# Side-chain substitutions in a minibinder against a GNAT family acetyltransferase

The target is a GNAT family acetyltransferase from Vibrionaceae: MIETPRLLLRKFELSDIESIVELLRNPEFMVYSPTGAMSYEQAIIRFQELLDAYEIHGIGKFALVEKSTGELIGYSGLENFSYQGKNVVELGYRIRPQSRGNGYAVEASSAVLDYAKQIGYSSVLALTEPENGQSQHILKKLGFERCGKGVFENMSVDYFEKCI

The starting binder is a helical protein of 72 residues: MNKLDRIILVLFANFARRYMGIEVDEELFDELERYLDENPEELAKFKKNFELPRSERIEAGRRLLERVEGLR

Computed backbone of the complex, before any changes:
Amino acid sequence: MIETPRLLLRKFELSDIESIVELLRNPEFMVYSPTGAMSYEQAIIRFQELLDAYEIHGIGKFALVEKSTGELIGYSGLENFSYQGKNVVELGYRIRPQSRGNGYAVEASSAVLDYAKQIGYSSVLALTEPENGQSQHILKKLGFERCGKGVFENMSVDYFEKCI
Amino acid sequence: MNKLDRIILVLFANFARRYMGIEVDEELFDELERYLDENPEELAKFKKNFELPRSERIEAGRRLLERVEGLR
């Protein structure tokens, strides 16, 4: 449980399933992702992964709950990733379309990065499509620096890294 | 069963296939739904079981499926 001025960051709970499935099936929410909008079956599988991540991996994504409304507005967190033959952790976040442009991604992900440092990580990776200027702006605000290019799940990506 | 509870049952069907190797076909799904509708205390326990460690969720899921199939 992590608290920021406007957000509660918590592990996913079973009751989040309807909200998360709705978001994962929304093409605007899933813009710049390898899958795009997910099918209902894909969204159920992904929610199972989100729900189980901490037990399986010791890290995962947090549900982002807007304190003023109690609404789930997206997620931010860490997943294991393989980069250049090494195991690293990757920051990933998404904010629902109607909540974008309010600084929530930076607010949530700053807290996630502080948490990553607290639990012993010294660096964090992020990926984004080259055309995703808003995500690159967010990563710059978070203190990430571009460190490479590649292909991830048939999608061209820029890699970013932050020492924490 | 309300809408949220039915979605949770879909999640369980995915859990059974993924972690238990058990296919919950349409007939078994309908029987599970009927059983849980008829047994509110079992529905509450079913939902709470998702808070258990995976090995305990597998065992609880196995017991639920055996109970439902034993009623066939």

The site is a helical surface with both greasy and charged parts. Binder helix 1 lies across target Leu14, Ile17, Tyr40, Ile44, Phe47 and Gln48 and reaches the acidic Glu18, Glu49 and Asp52. Helix 3 rests Phe50 against target Leu14, while helix 4 presents Arg54 and Arg57 to the region around target Asp52 and Glu55.

All structures here are predicted, and every binding outcome is computed from them, not measured. Each mutant is made from the running best and compared with it.

## Ile7Met

With Ile7Met in helix 1, the mutant is expected to be a stronger binder. Isoleucine packs against target Ile17 and Glu18, and methionine keeps both contacts while adding Val21. Its longer, unbranched side chain probably covers more of this nonpolar patch. The substitution is carried forward.

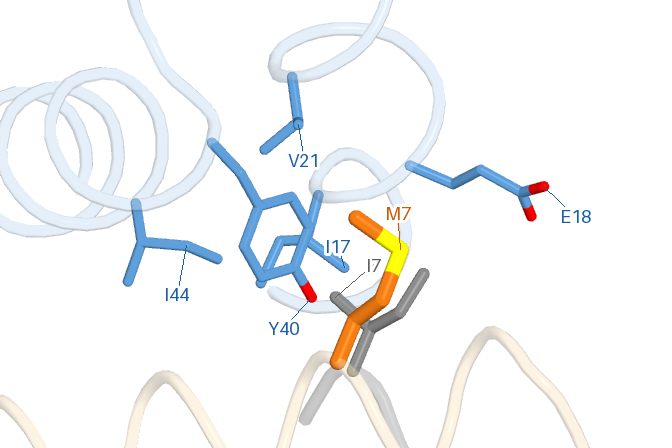
Ile7Met, with the old side chain in gray, the new one in orange, and target Ile17, Glu18, Val21, Tyr40 and Ile44 in blue. Only one of the repeated predictions is pictured each time, with dashes for its possible hydrogen bonds; the text counts only contacts that most of the models share.

## Val10Ala

The calculation favors Val10Ala, one turn along the helix. Alanine touches target Tyr40 and Ile44 just as valine does, and binder Asn14 gains a contact with target Ile45. A smaller side chain may let the helix settle more comfortably, and alanine is also a better helix former. Ala10 joins Met7 in the running best.

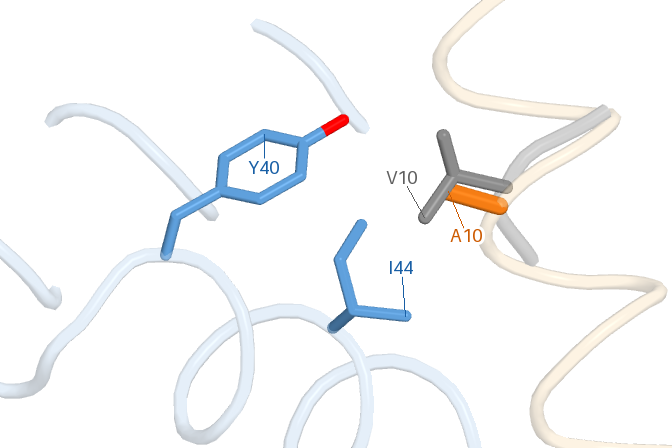
Val10Ala beside target Tyr40 and Ile44.

## Arg54Ile

Arg54Ile, in helix 4, is expected to give a much stronger binder. Arginine offers only a backbone hydrogen bond to target Glu55. Isoleucine retains it and packs against target Asp52, Glu55 and Ile56. Elsewhere, binder Met7 reaches target Tyr40, while binder Lys3 loses its packing with target Glu18 and binder Arg57 its salt bridge to target Glu55.

Acidic residues have nonpolar carbons beneath their charged tips. Together with target Ile56, these appear to form a surface that suits a compact hydrophobic group. Ile54 is kept.

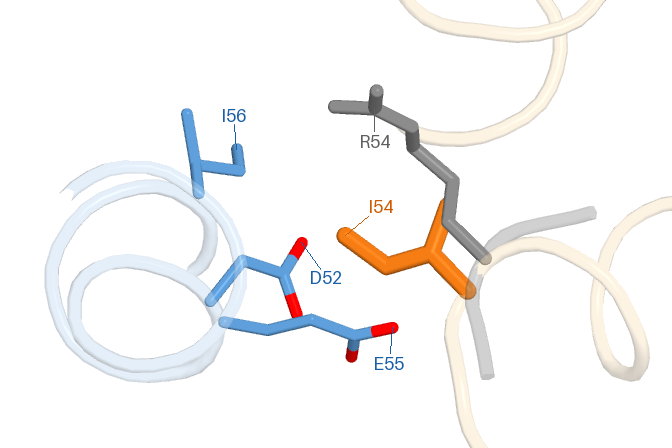
Arg54Ile beside target Asp52, Glu55 and Ile56.

## Phe15Leu

Phe15Leu, in helix 1, is disfavored by the calculation. The phenyl ring lies against target Gln48, which leucine only grazes. Binder Tyr19 also loses its contacts with target Asp52 and Ile56. These losses seem to outweigh a new hydrogen bond from binder Asn14 to target Gln48 and renewed packing of binder Lys3 against target Glu18. Phe15 stays.

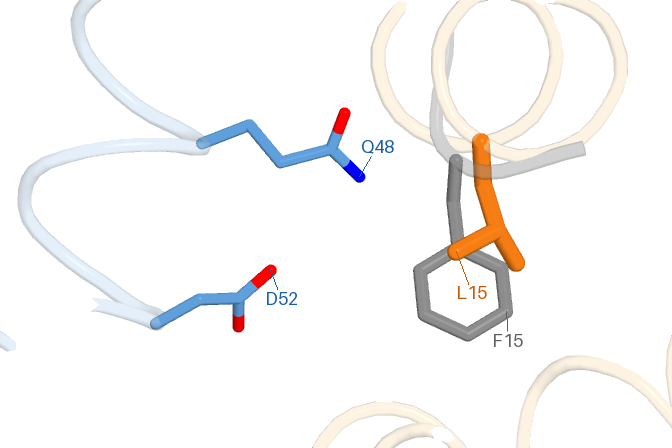
Phe15Leu near target Gln48 and Asp52.

## Leu4Gln

Predicted binding is about the same with Leu4Gln. Near the start of helix 1, leucine brushes target Ile17 and Glu18. Glutamine packs against Ile17 and hydrogen bonds to the backbone of target Ser15, and binder Lys3 regains its packing with target Glu18. The new bond may merely repay the cost of taking polar groups out of water. Leu4 is retained.

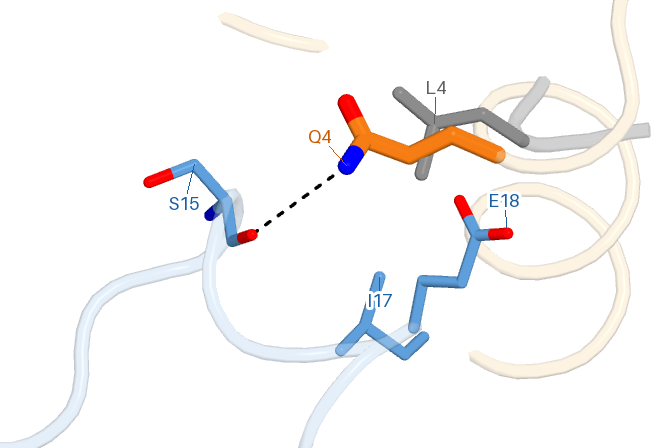
Leu4Gln with target Ser15, Ile17 and Glu18.

## Glu31Arg

The calculation is indifferent to Glu31Arg. Neither side chain at this helix 2 position makes a lasting contact with the target, which probably explains why even a charge reversal is tolerated. The running best is unchanged.

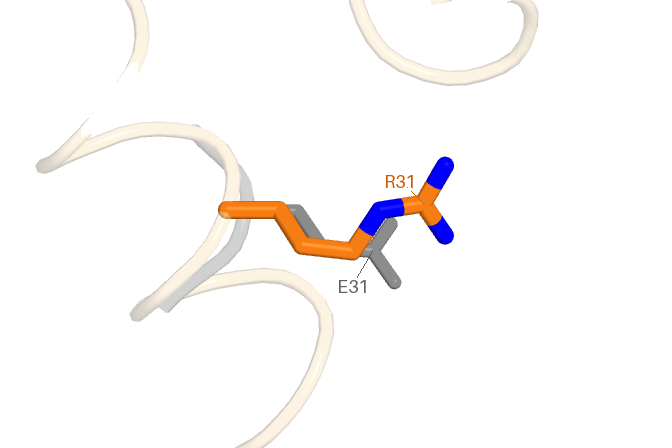
Glu31Arg, with no target residue close enough to be drawn.

## Tyr19Lys

The Tyr19Lys mutant is expected to be a weaker binder. From helix 1, tyrosine hydrogen bonds to target Asp52 and packs against Ile56. Lysine scarcely reaches Ile56 and forms no salt bridge with Asp52, although binder Arg57 recovers one with target Glu55. A flexible cation seems a poor replacement for a ring that supplies both packing and a well-placed hydroxyl. Tyr19 stays.

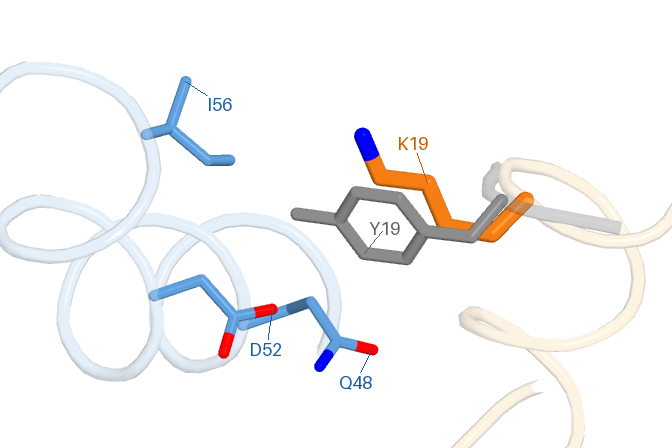
Tyr19Lys near target Gln48, Asp52 and Ile56.

## Lys3Gln

Lys3Gln leaves predicted binding essentially unchanged. In the running best, this helix 1 lysine only skims target Glu18, and glutamine does the same, so there is apparently little interaction to lose. The substitution is not adopted.

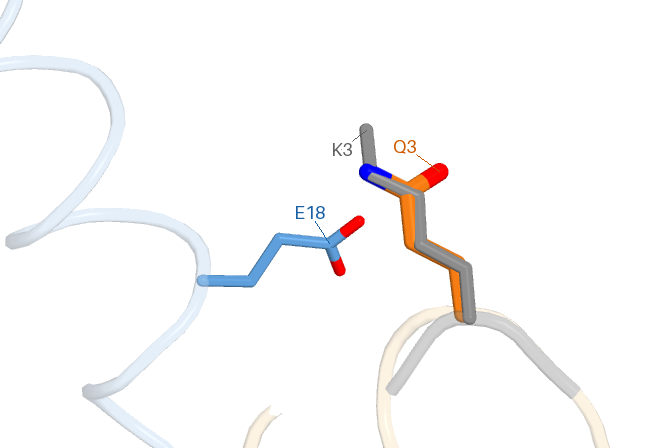
Lys3Gln beside target Glu18.

## Ile8Met

The calculation disfavors Ile8Met in helix 1. Both residues pack against target Leu14, so the contacts do not explain the difference. Unlike the same exchange at position 7, this one finds no additional partner, and Ile8 is kept.

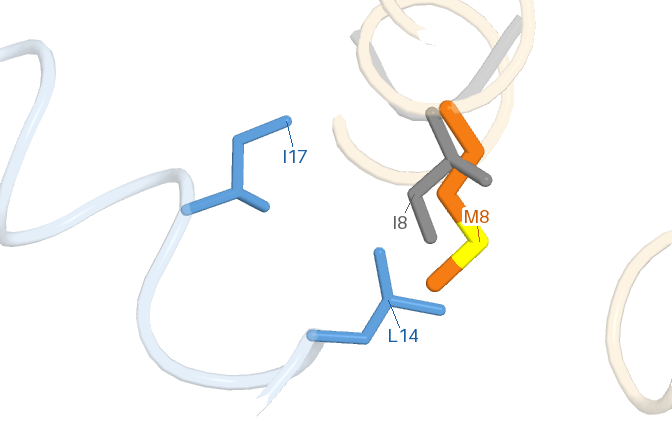
Ile8Met with target Leu14 and Ile17.

## Ile54Gln

With Ile54Gln, the design is expected to be a much weaker binder. Glutamine preserves the backbone hydrogen bond to target Glu55 but gives up the packing against Asp52, Glu55 and Ile56. Binder Tyr19 also loses its hydrogen bond to target Asp52. As with arginine, the backbone bond appears insufficient without nonpolar packing. Ile54 remains.

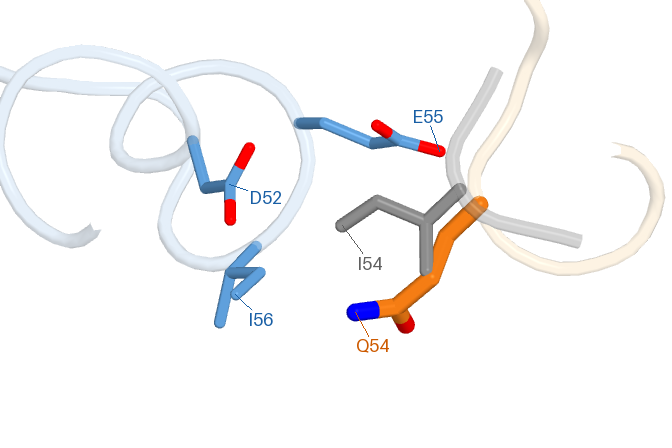
Ile54Gln beside target Asp52, Glu55 and Ile56.

## Phe15Thr

Phe15Thr is neither favored nor disfavored by the calculation. Ring packing against target Gln48 gives way to backbone and side-chain hydrogen bonds with that residue, and binder Asn14 bonds to it as well. Polar contacts can apparently stand in for the ring, and threonine, unlike leucine, leaves the contacts of binder Tyr19 intact. The running best keeps Phe15.

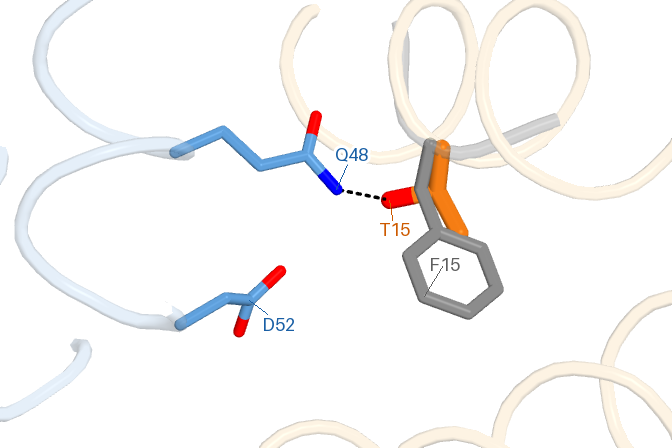
Phe15Thr near target Gln48 and Asp52.

## Ile54Pro

The calculation strongly disfavors Ile54Pro. Proline touches only target Glu55, losing Asp52 and Ile56. The backbone hydrogen bond disappears too, as might be expected of a residue with no amide hydrogen, and binder Tyr19 no longer bonds to target Asp52. The combined loss of packing and polar contacts probably accounts for the result, and the mutant is set aside.

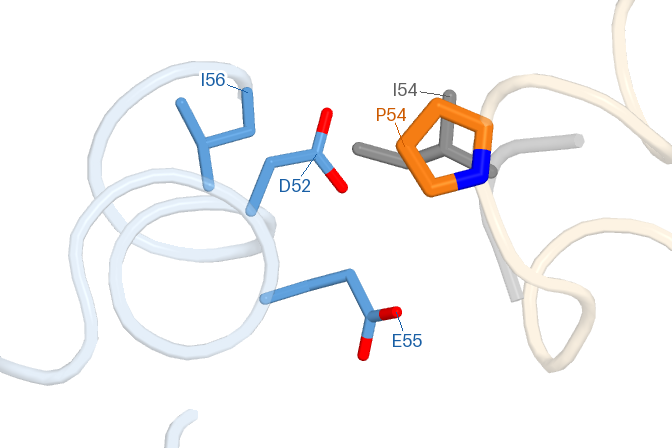
Ile54Pro with target Asp52, Glu55 and Ile56.

## Asn14Gln

The Asn14Gln mutant is expected to bind about as well as the running best. Either amide reaches from helix 1 to target Ile45. Binder Phe15 loses its packing against target Gln48 at no evident cost, suggesting that this contact alone does not explain the Phe15Leu result. Asn14 stays.

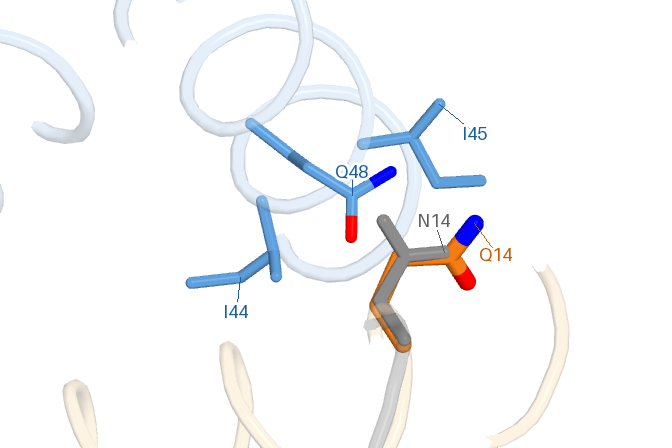
Asn14Gln near target Ile44, Ile45 and Gln48.

## Ile54His

Ile54His is expected to make a far weaker binder. Histidine keeps the backbone hydrogen bond and still packs against target Glu55 and Ile56. Target Asp52, however, loses both its packing with position 54 and its hydrogen bond with binder Tyr19. A flat, polar ring apparently cannot reproduce the fit of isoleucine, which is retained.

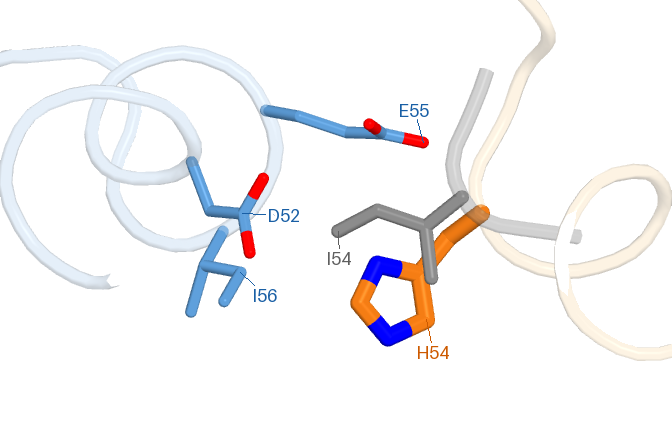
Ile54His beside target Asp52, Glu55 and Ile56.

## Lys3Arg

Lys3Arg makes no appreciable difference to the calculation. Arginine turns a glancing contact with target Glu18 into a salt bridge, but an ion pair at the edge of an interface competes with water and may add little. Lys3 remains.

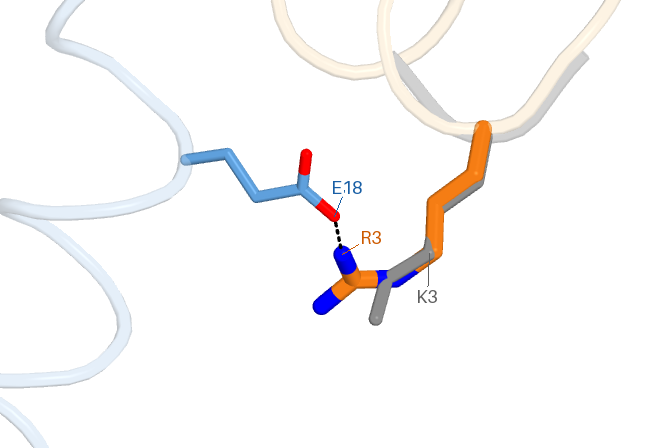
Lys3Arg beside target Glu18.

## Ile54Lys

Ile54Lys is heavily disfavored by the calculation. Lysine keeps only the backbone hydrogen bond to target Glu55, and the bond between binder Tyr19 and target Asp52 is again lost. Binder Lys3 and Asn14 gain contacts with target Glu18 and Gln48, respectively, without making up the difference. Like arginine, lysine forms no salt bridge here, suggesting that this spot rewards nonpolar fit over complementary charge. Ile54 stays.

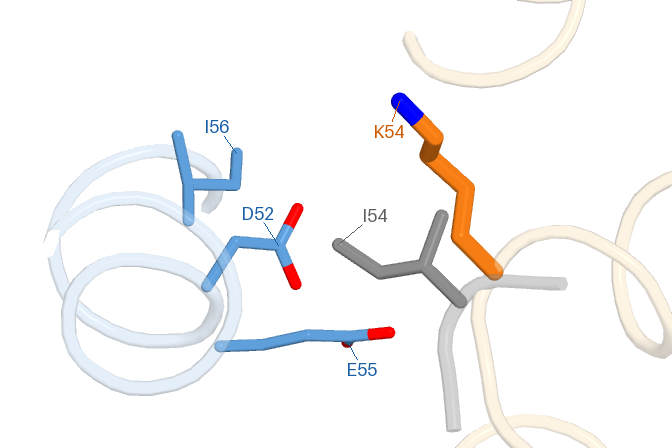
Ile54Lys with target Asp52, Glu55 and Ile56.

## Leu11Val

Leu11Val, midway along helix 1, is expected to yield a weaker binder. Leucine packs against target Ile17, Phe47 and Gln48. Valine keeps Ile17 and Gln48 but exchanges Phe47 for Ile44, and binder Tyr19 loses its hydrogen bond to target Asp52. Valine is probably too short to reach the aromatic ring, and Leu11 is kept.

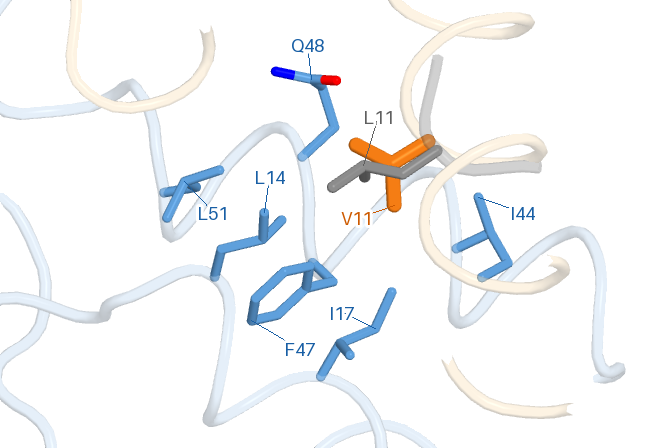
Leu11Val among target Leu14, Ile17, Ile44, Phe47, Gln48 and Leu51.

## Ile7Met/Val10Ala/Arg54Ile

The best design overall carries Ile7Met/Val10Ala/Arg54Ile. It is expected to be a much stronger binder than the start, and its interface is predicted with confidence.

Its sequence is: MNKLDRMILALFANFARRYMGIEVDEELFDELERYLDENPEELAKFKKNFELPISERIEAGRRLLERVEGLR

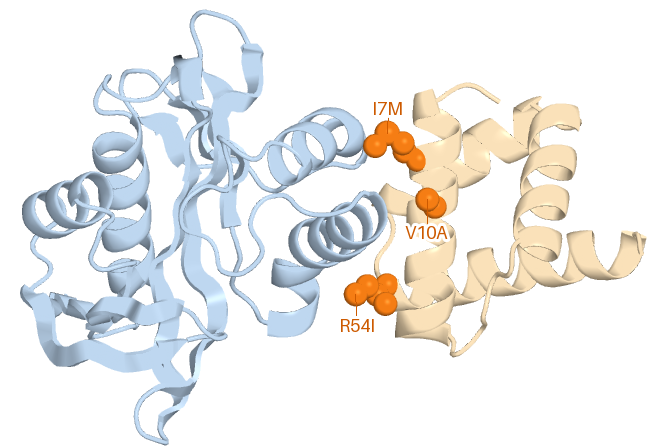
The whole final complex, with the target in pale blue, the binder in pale orange, and binder Met7, Ala10 and Ile54 as orange spheres.

## What this target wants from a binder

The predictions most strongly favor isoleucine at binder position 54, where it combines packing against target Asp52, Glu55 and Ile56 with a backbone hydrogen bond. Arginine, lysine, glutamine, histidine and proline all fare far worse. Nearby, binder Arg57 pairs with target Asp52, and binder Tyr19 gives that aspartate a hydrogen bond that is missing from most disfavored mutants.

Along helix 1, the predictions favor nonpolar side chains sized for each position: a long methionine at 7 reaching target Val21, isoleucine at 8 against target Leu14, a small alanine at 10 against target Ile44, and leucine at 11 reaching target Phe47. Position 15 accepts phenylalanine or threonine opposite target Gln48, while positions 3, 4, 14 and 31 tolerate the substitutions tried without benefit.

The calculations argue against methionine at 8, valine at 11, leucine at 15 and lysine at 19. They also argue against trading a well-packed side chain for a positive charge simply because the neighboring target surface is acidic.